Reshaping a nanobody against an ATP synthase delta/epsilon domain

The surface this nanobody covers is made mostly of beta strands, with greasy side chains in the middle and lysines around the rim. It belongs to a protein from unclassified Candidatus Margulisiibacteriota that contains an ATP synthase F1 delta/epsilon subunit N-terminal domain. Every structure and outcome here comes from computation, and none from experiment.

Target: MSQKLQCKIWSLKEKLFEGEIDSITYPNIDLGPTTILKDHIATVGLIKKGKLKYQANDELQSLEVSKGIIHVEKNQVVVLLMPS

Starting nanobody: QVQLQESGGGLVQPGGSLRLSCAASGRISSNYDTSWFRQAPGKEREFVAVALGRFGIIFYADSVQGRFTVSRDDAKNTVYLQMNSLKPEDTAVYYCAILNFMDIDDDNIYWGQGTQVTVSA

The two are predicted to dock like this:
């Protein structure tokens, strides 16, 4: 029985987002745009410069990012973004 | 409660080197993550480096990449920032912080008191 993705997006200084999402797409350093949906297997990805996009409350949010890391496990998504 | 104390700051000439230390007291996770920030007078605190302990990954600000190196001694609960090729724009109070990326929250980021670095001819 799957749950929706629970997402935290942080910079080192502050929380940028916390809540349920339907999807998140990040610019993976090796793969390019990579999309995480519910029930994705556990993974860690390095984020390169680009756009981080996530679907929350029927609205697509977009964030310019420079580098960071994403961790996905058991429908939990944690993103840590480095400032430029 | 974790308390952090930075040391090793001082006055140095351009092109010189310093090594900052950040000693932690209290209980910390063996997989802790550490960061360095700096703040010049009248400016906002700016990112310098972060080391993600579990992943063995270190990110540096573009302005310090290639000049600064983070390391740690887990037996001493101490993190180091080796600063080489120092420039006047590196002048700031340097702060270390401890966080847990895997369980990040407002109340589990711990900041040190700061140590002054002055780079002057």
């Amino acid at each position: 029985m799957s749950q929706k993705l629970q997402c935290k997006i942080w910079s080192l200084k502050e929380k940028l987002f916390e809540g349920e999402i339907d999807s998140i797409t990040y610019p993976n350093i090796d793969l390019g745009p990579t999309t995480i949906l519910k029930d994705h297997i556990a993974t860690v990805g390095l984020i390169k410069k680009g756009k981080l996009k996530y679907q929350a409350n029927d609205e697509l949010q977009s964030l310019e990012v420079s580098k960071g890391i994403i961790h996905v496990e058991k429908n939990q998504v944690v993103v840590l973004l480095m400032p430029s | 409660q974790v308390q952090l104390q930075e040391s090793g700051g001082g006055l140095v000439q351009p092109g010189g080197s310093l090594r900052l230390s950040c000693a932690a007291s209290g209980r910390i996770s063996s997989n802790y993550d550490t960061s360095w920030f700096r703040q010049a007078p009248g400016k906002e605190r700016e990112f310098v480096a972060v080391a993600l302990g579990r992943f063995g990954i270190i990110f540096y600000a573009d302005s310090v990449q290639g000049r600064f190196t983070v390391s740690r001694d887990d037996a001493k609960n101490t993190v180091y920032l080796q600063m080489n090729s120092l420039k006047p724009e590196d002048t700031a109070v340097y702060y270390c912080a401890i966080l847990n990326f895997m369980d990040i929250d407002d109340d589990n980021i711990y900041w040190g008191q700061g140590t002054q670095v002055t780079v002057s001819a």

Residues are numbered sequentially along each chain, not by an antibody scheme. Edits are always in the binder, and each mutant is compared with the parent sequence, meaning the best design so far.

We begin in CDR3 with Leu99→Phe + Met102→Leu + Asp106→Glu. Leu99 grazes target Leu12, Met102 rests on target His71, and Asp106 hardly reaches target Trp10 and Lys15. Is this mutant worth synthesizing for tighter binding?

Result: Likely yes, the prediction says, and it becomes the parent sequence. Phe99 packs against target Leu12 and Leu80, Leu102 keeps the histidine contact, and Glu106 lies on target Trp10 and forms a salt bridge with Lys15. Extra reach at 99 and 106 may explain the gain, though neither is tested alone.

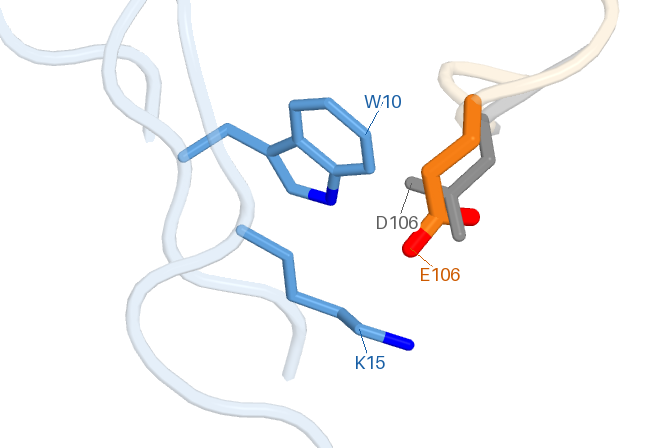
Asp106→Glu beside target Trp10 and Lys15, with the old side chain gray, the new one orange and target residues blue. Throughout, dashed lines are the polar contacts of just the one model drawn; the description keeps to bonds found in a majority of the models.

In CDR2, Val50 touches target Leu12 and Met82, Leu52 target Ile69 and Leu80, and Phe55 target Val44, Ile69 and His71. Is Val50→Tyr + Leu52→Val + Phe55→Leu an upgrade or a downgrade?

Result: A large predicted downgrade. The binder shifts, Tyr50 trades target Leu12 for Leu80, Val52 keeps only target Ile69, and Leu55 loses its hold. Enlarging one side chain while shrinking two probably spoils the fit.

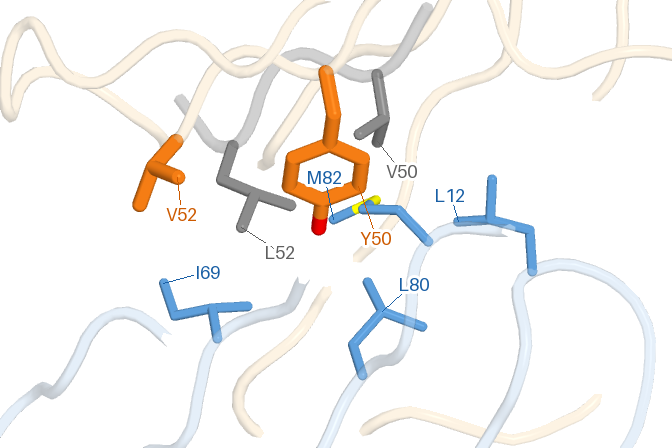
Val50→Tyr and Leu52→Val with target Leu12, Ile69, Leu80 and Met82.

Asp103 has no stable partner, Ile104 packs on target Trp10 and makes a backbone hydrogen bond to target Lys8, and Glu106 pairs with target Lys15. Does Asp103→Arg + Ile104→Pro + Glu106→Asp bind better or worse than the parent sequence?

Result: Neither; predicted binding is about equal, so the parent sequence stays. Arg103 and Asp106 find no lasting partners. Proline cannot donate a backbone hydrogen bond, but it packs against target Lys8, Trp10 and Val78, perhaps offsetting the losses.

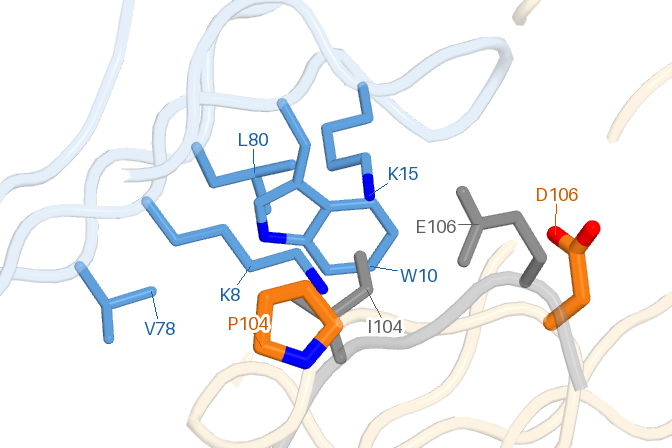
Ile104→Pro and Glu106→Asp near target Lys8, Trp10, Lys15 and Val78.

Ser35 in CDR1 brushes target Leu12, Leu52 covers target Ile69 and Leu80, and Leu102 meets target His71. Is Ser35→Val + Leu52→Tyr + Leu102→Thr worth making?

Result: No, it is predicted to bind far worse. No reliable binding arrangement emerges, so there are no contacts from which to assign blame.

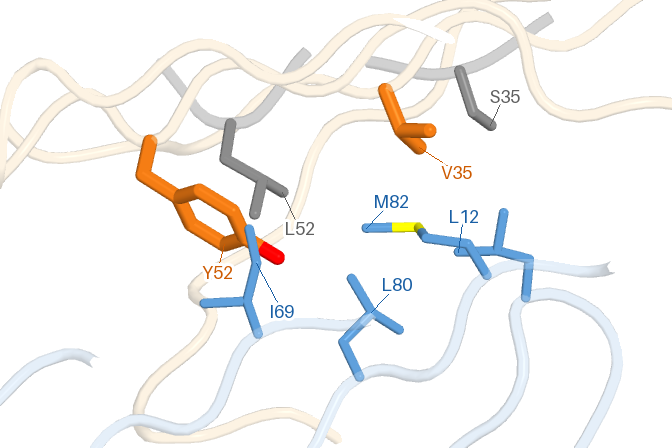
Leu52→Tyr and Ser35→Val with target Leu12, Ile69, Leu80 and Met82.

Leu102→Gln + Ile104→Met replaces the side chains lying on target His71 and Trp10, respectively. Upgrade or downgrade?

Result: A predicted downgrade. Gln102 adds a hydrogen bond to target His71 and Met104 preserves the old contacts, while binder Glu106 loses its salt bridge. A new hydrogen bond may not repay the cost of stripping water from a polar group.

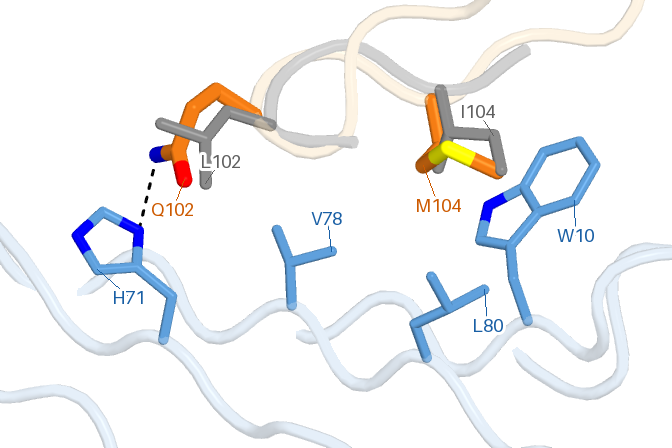
Ile104→Met and Leu102→Gln near target Trp10, His71, Val78 and Leu80.

Phe101 spans target Ile69, His71, Val78 and Leu80. Leu52 shares target Ile69 and Leu80, and Ser35 skims target Leu12. Does Ser35→Ala + Leu52→Glu + Phe101→Leu leave the nanobody holding the target better or worse?

Result: Worse, as modelled. Ala35 makes no lasting contact, Glu52 exchanges its packing for a hydrogen bond to target His71, and Leu101 no longer reaches target Ile69. Thinner cover on this hydrophobic patch is a likely cause.

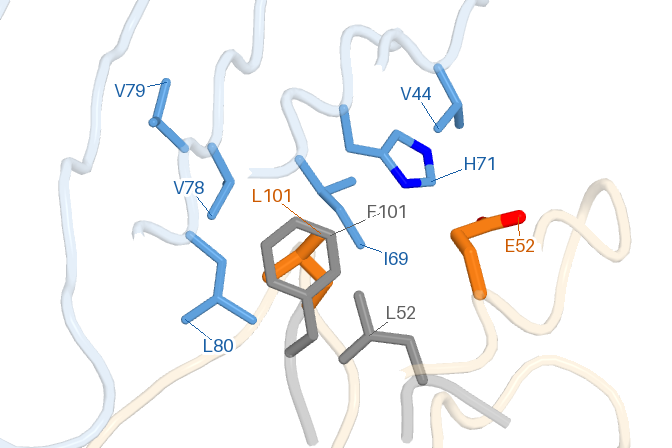
Phe101→Leu and Leu52→Glu with target Ile69, His71, Val78 and Leu80.

Neither Thr34 in CDR1 nor Gly53 in CDR2 holds on to the target. Does Thr34→Ser + Gly53→Pro merit synthesis?

Result: Likely yes; predicted binding improves, and both edits enter the parent sequence. The new residues also stay off the target, and nearby packing changes in both directions, so contacts do not explain the gain. Proline might stiffen CDR2 in a useful shape.

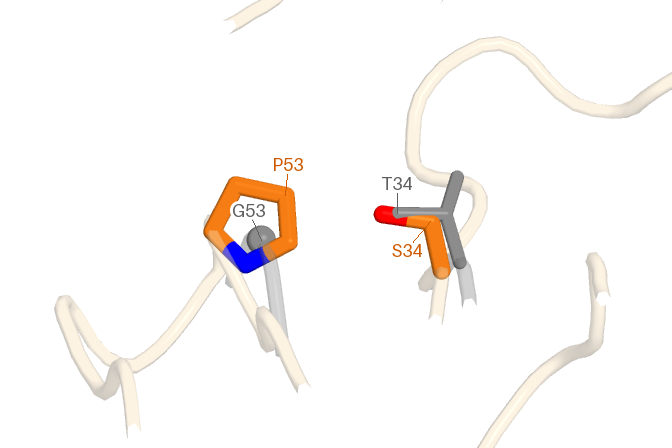
Thr34→Ser and Gly53→Pro, with no target residue close enough to draw.

Ile28 sits clear of the target, Asp105 grazes target Trp10, and Ile109 packs against that same ring. Is Ile28→Val + Asp105→Ser + Ile109→Arg a step up or down?

Result: A sideways move in the prediction, so it is not kept. Val28 and Ser105 change little. Arg109 leaves the tryptophan, packs on target Lys13 and hydrogen-bonds to the target backbone at Leu12 and Lys13, apparently an even trade.

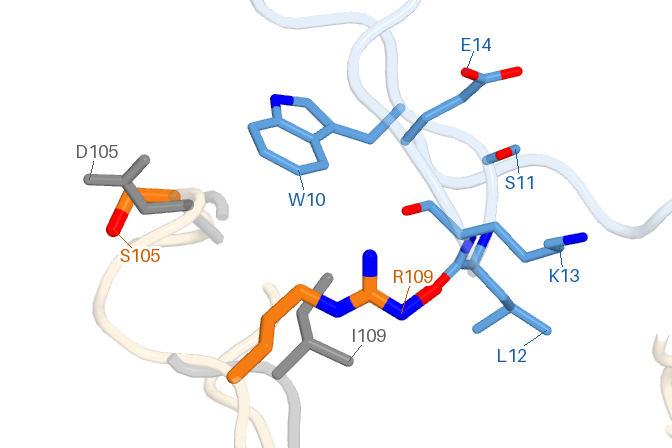
Ile109→Arg and Asp105→Ser beside target Trp10, Leu12 and Lys13.

Leu52 contacts target Ile69, Ile57 target Leu46 and Ile69, and Leu102 target His71. Is binding better or worse with Leu52→Val + Ile57→Tyr + Leu102→His?

Result: Far worse, by prediction. Tyr57 extends to target Val44 and His102 hydrogen-bonds to target His71, but Val52 loses touch. The shortened side chain at 52 and the polar one at 102 are both suspects.

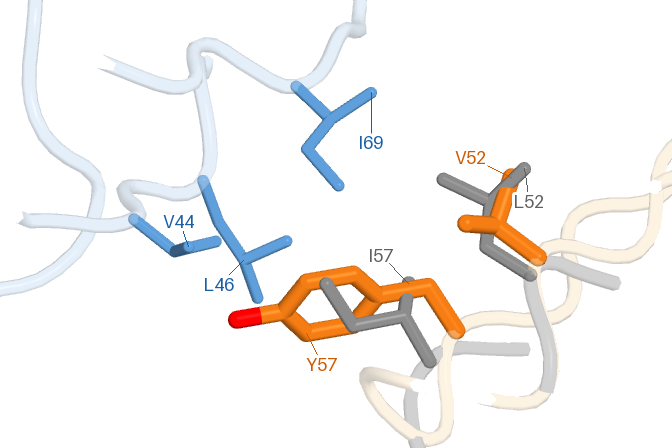
Ile57→Tyr and Leu52→Val with target Val44, Leu46 and Ile69.

Arg54 has no regular partner, and Asp105 only skims target Trp10. Would Arg54→Lys + Asp105→Ser be worth synthesizing?

Result: Likely so; it is predicted to bind better and becomes the parent sequence. Neither residue gains a contact, and binder Tyr60 and Glu106 lose their polar links to target Lys67 and Lys15. The contacts leave this improvement unexplained.

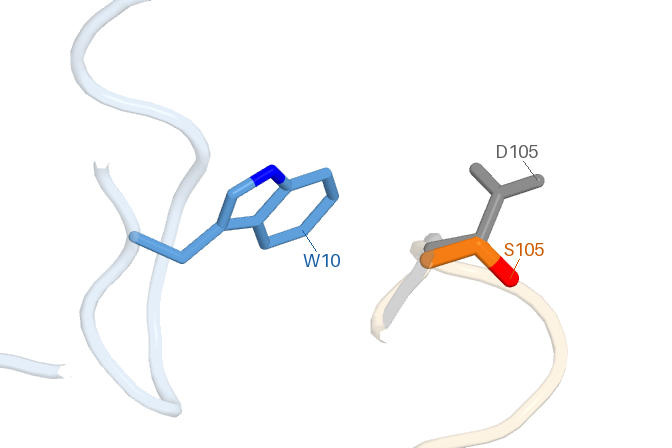
Asp105→Ser next to target Trp10.

Ser35 lies just within reach of target Leu12, while Ile104 engages target Lys8 and Trp10. Is Ser35→Met + Ile104→Tyr an upgrade or a downgrade?

Result: A computed downgrade. Met35 packs on target Leu12 and Met82. Tyr104 moves its backbone hydrogen bond from target Lys8 to Trp10 and reaches target Leu12 and Leu80. Binder Phe99 loses target Leu12, suggesting that the newcomers crowd an occupied spot.

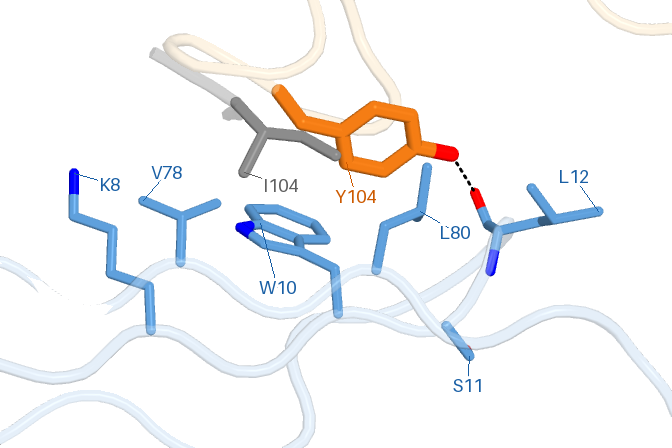
Ile104→Tyr among target Lys8, Trp10, Leu12 and Leu80.

Phe55 rests on target Val44 and His71, and Phe99 on target Leu12 and Leu80. Does Phe55→Tyr + Phe99→Ile bind better or worse?

Result: Worse, the model indicates. Tyr55 adds packing on target Ile69 and a hydrogen bond to target His71, but Ile99 scarcely reaches either leucine. Losing the ring at 99 plausibly outweighs those additions.

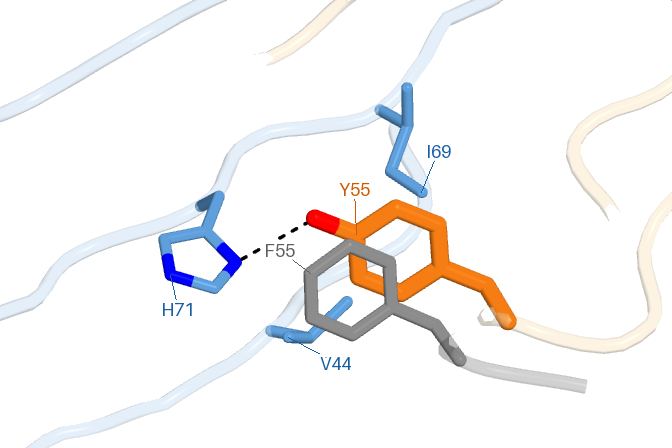
Phe55→Tyr with target Val44, Ile69 and His71.

Ile109 now covers target Trp10 and Leu12, and Ser35 brushes that leucine. Is Ser35→Ile + Ile109→Tyr one to make for tighter binding?

Result: No, weaker binding is expected. Ile35 remains marginal, while Tyr109 adds packing on target Lys13 and a hydrogen bond to the backbone of target Leu12. Binder Phe99 again loses that leucine, so the extra bulk may displace useful packing.

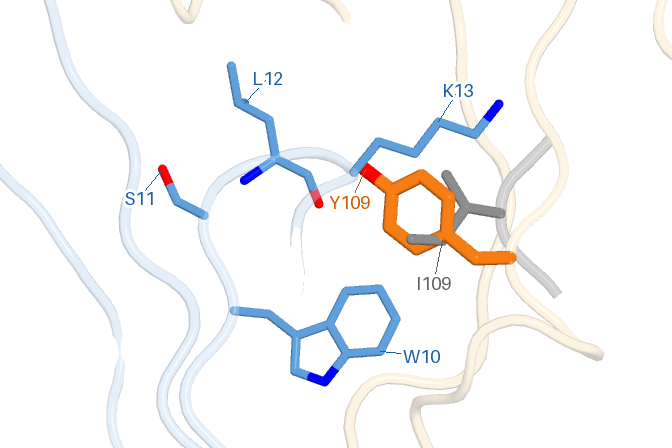
Ile109→Tyr beside target Trp10, Leu12 and Lys13.

Pro53→Gly + Phe99→Leu + Ser105→Asp restores three starting residues. Pro53 is off the target, Phe99 packs on target Leu12 and Leu80, and Ser105 grazes target Trp10. Upgrade or downgrade?

Result: A steep predicted downgrade. Leu99 holds neither target leucine, while Gly53 and Asp105 contact no more than their predecessors. This supports a role for the ring at 99, although a looser CDR2 could contribute too.

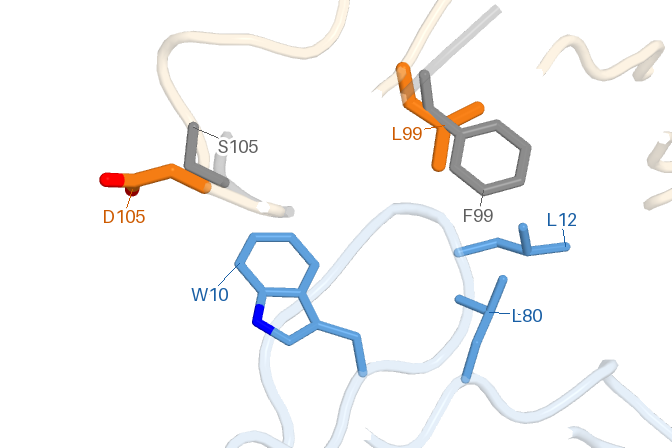
Phe99→Leu and Ser105→Asp with target Trp10, Leu12 and Leu80.

Phe101 still bridges target Ile69, His71, Val78 and Leu80, and Ser105 sits at the edge of target Trp10. With Phe101→Ile + Ser105→Arg, does the nanobody bind the target better or worse than the parent sequence does?

Result: Much worse, according to the prediction. Ile101 retains only target Leu80, and Arg105 merely brushes target Lys8 and Trp10. As with leucine earlier, an aliphatic side chain at 101 seems unable to cover what the flat ring does.

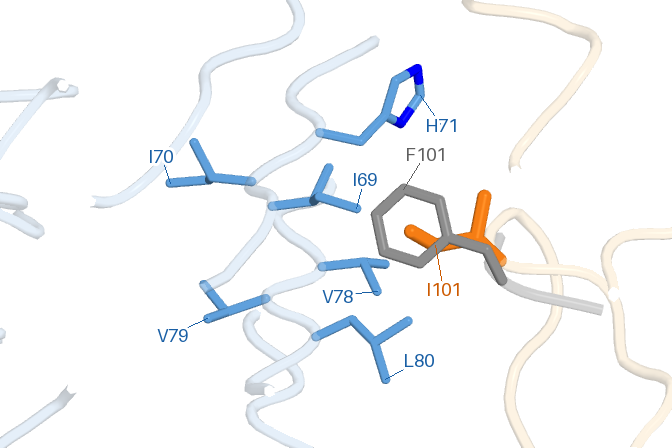
Phe101→Ile against target Ile69, His71, Val78 and Leu80.

Ile28 is away from the interface, Asp103 lightly touches target Lys8, and Glu106 lies on target Trp10. Is Ile28→Val + Asp103→Arg + Glu106→Tyr worth synthesizing?

Result: Likely yes; tighter binding is predicted, making this the parent sequence. Tyr106 packs along target Trp10, Glu14 and Lys15 and hydrogen-bonds to the lysine's backbone. Val28 and Arg103 gain no contacts and appeared earlier in neutral mutants, so tyrosine is the likeliest contributor, though it is not isolated.

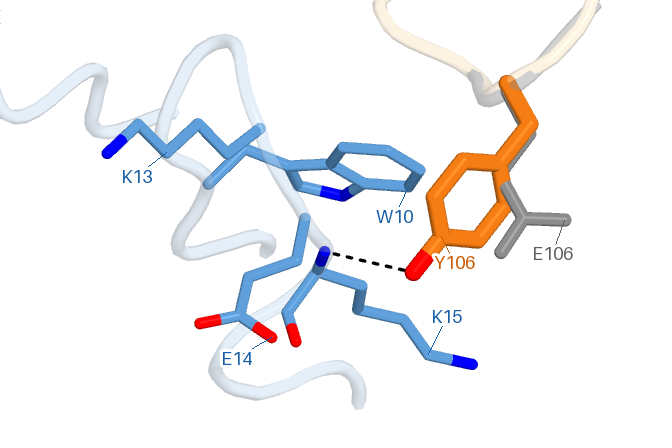
Glu106→Tyr with target Trp10, Glu14 and Lys15.

Val50 touches target Met82, Ile104 holds target Lys8 and Trp10, and Ile109 meets target Trp10 and Leu12. Is Val50→Ile + Ile104→Glu + Ile109→Phe a step up or down?

Result: A long step down in predicted binding. Ile50 and Phe109 keep the same partners, but Glu104 loses the backbone hydrogen bond and most of the packing. Binder Tyr106 also loses its hydrogen bond. A carboxylate probably suits the tryptophan's face poorly.

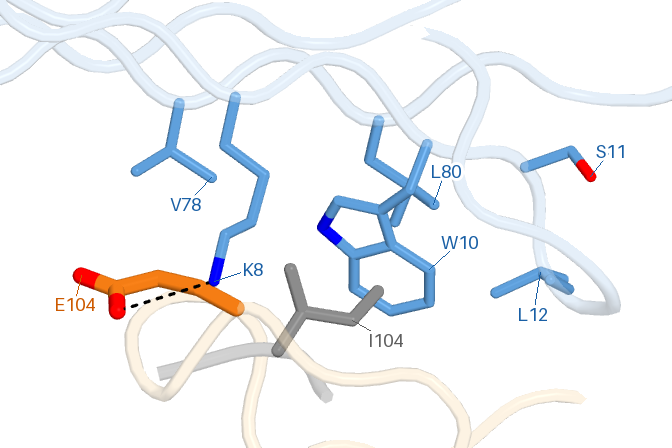
Ile104→Glu near target Lys8 and Trp10.

Leu52 packs on target Ile69, Ile104 grips target Lys8 and Trp10, and Tyr106 lies along target Trp10, Glu14 and Lys15. Does Leu52→Ile + Ile104→His + Tyr106→Phe bind better or worse?

Result: Far worse, as computed. Ile52 keeps its partner and His104 adds contact with target Lys8. Phe106 packs as before but lacks the hydrogen bond to the backbone of target Lys15. That loss, polarity at 104 or altered branching at 52 could each matter.

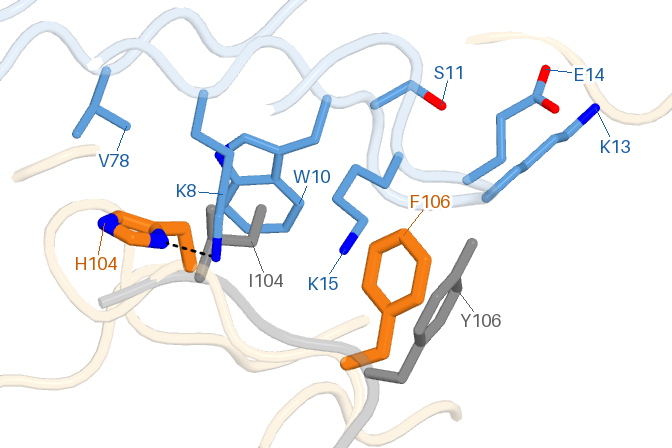
Tyr106→Phe and Ile104→His with target Lys8, Trp10, Glu14 and Lys15.

The best design overall is therefore the last parent sequence, predicted to bind far better than the start, with a confidently modelled interface. It carries Ile28→Val + Thr34→Ser + Gly53→Pro + Arg54→Lys + Leu99→Phe + Met102→Leu + Asp103→Arg + Asp105→Ser + Asp106→Tyr.

Final nanobody: QVQLQESGGGLVQPGGSLRLSCAASGRVSSNYDSSWFRQAPGKEREFVAVALPKFGIIFYADSVQGRFTVSRDDAKNTVYLQMNSLKPEDTAVYYCAIFNFLRISYDNIYWGQGTQVTVSA

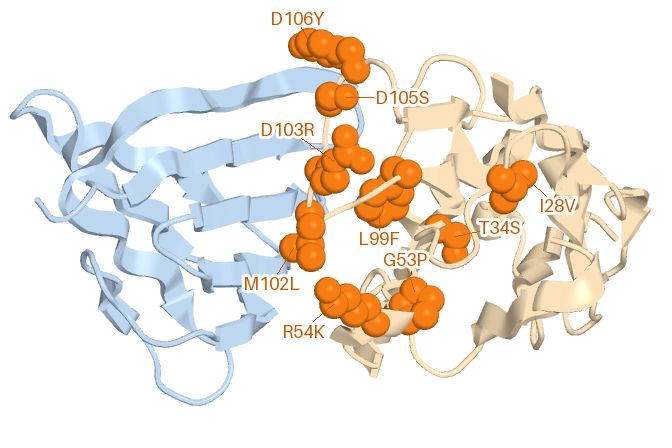
The final complex, with the target pale blue, the binder pale orange and side chains that differ from the start as orange spheres.

What does this target want? The predictions favor aromatic rings over its hydrophobic center: binder Phe99 on target Leu12 and Leu80, and binder Phe101 across target Ile69, His71, Val78 and Leu80. They favor nonpolar side chains at binder 102 and 104, facing target His71 and Trp10, and a tyrosine at binder 106 that reaches the backbone of target Lys15. Binder Val50, Leu52, Phe55, Ile57 and Phe59 cover the stretch from target Val44 to Met82, while binder Asp62 pairs with target Lys67.

The predictions discourage shrinking either central phenylalanine, replacing binder Leu52 or Ser35, and adding bulk around target Leu12, though these edits always came with others. Extra hydrogen bonds to target His71 appear only in poorer mutants. Above all, the predictions favor well-fitted hydrophobic packing over simply adding contacts.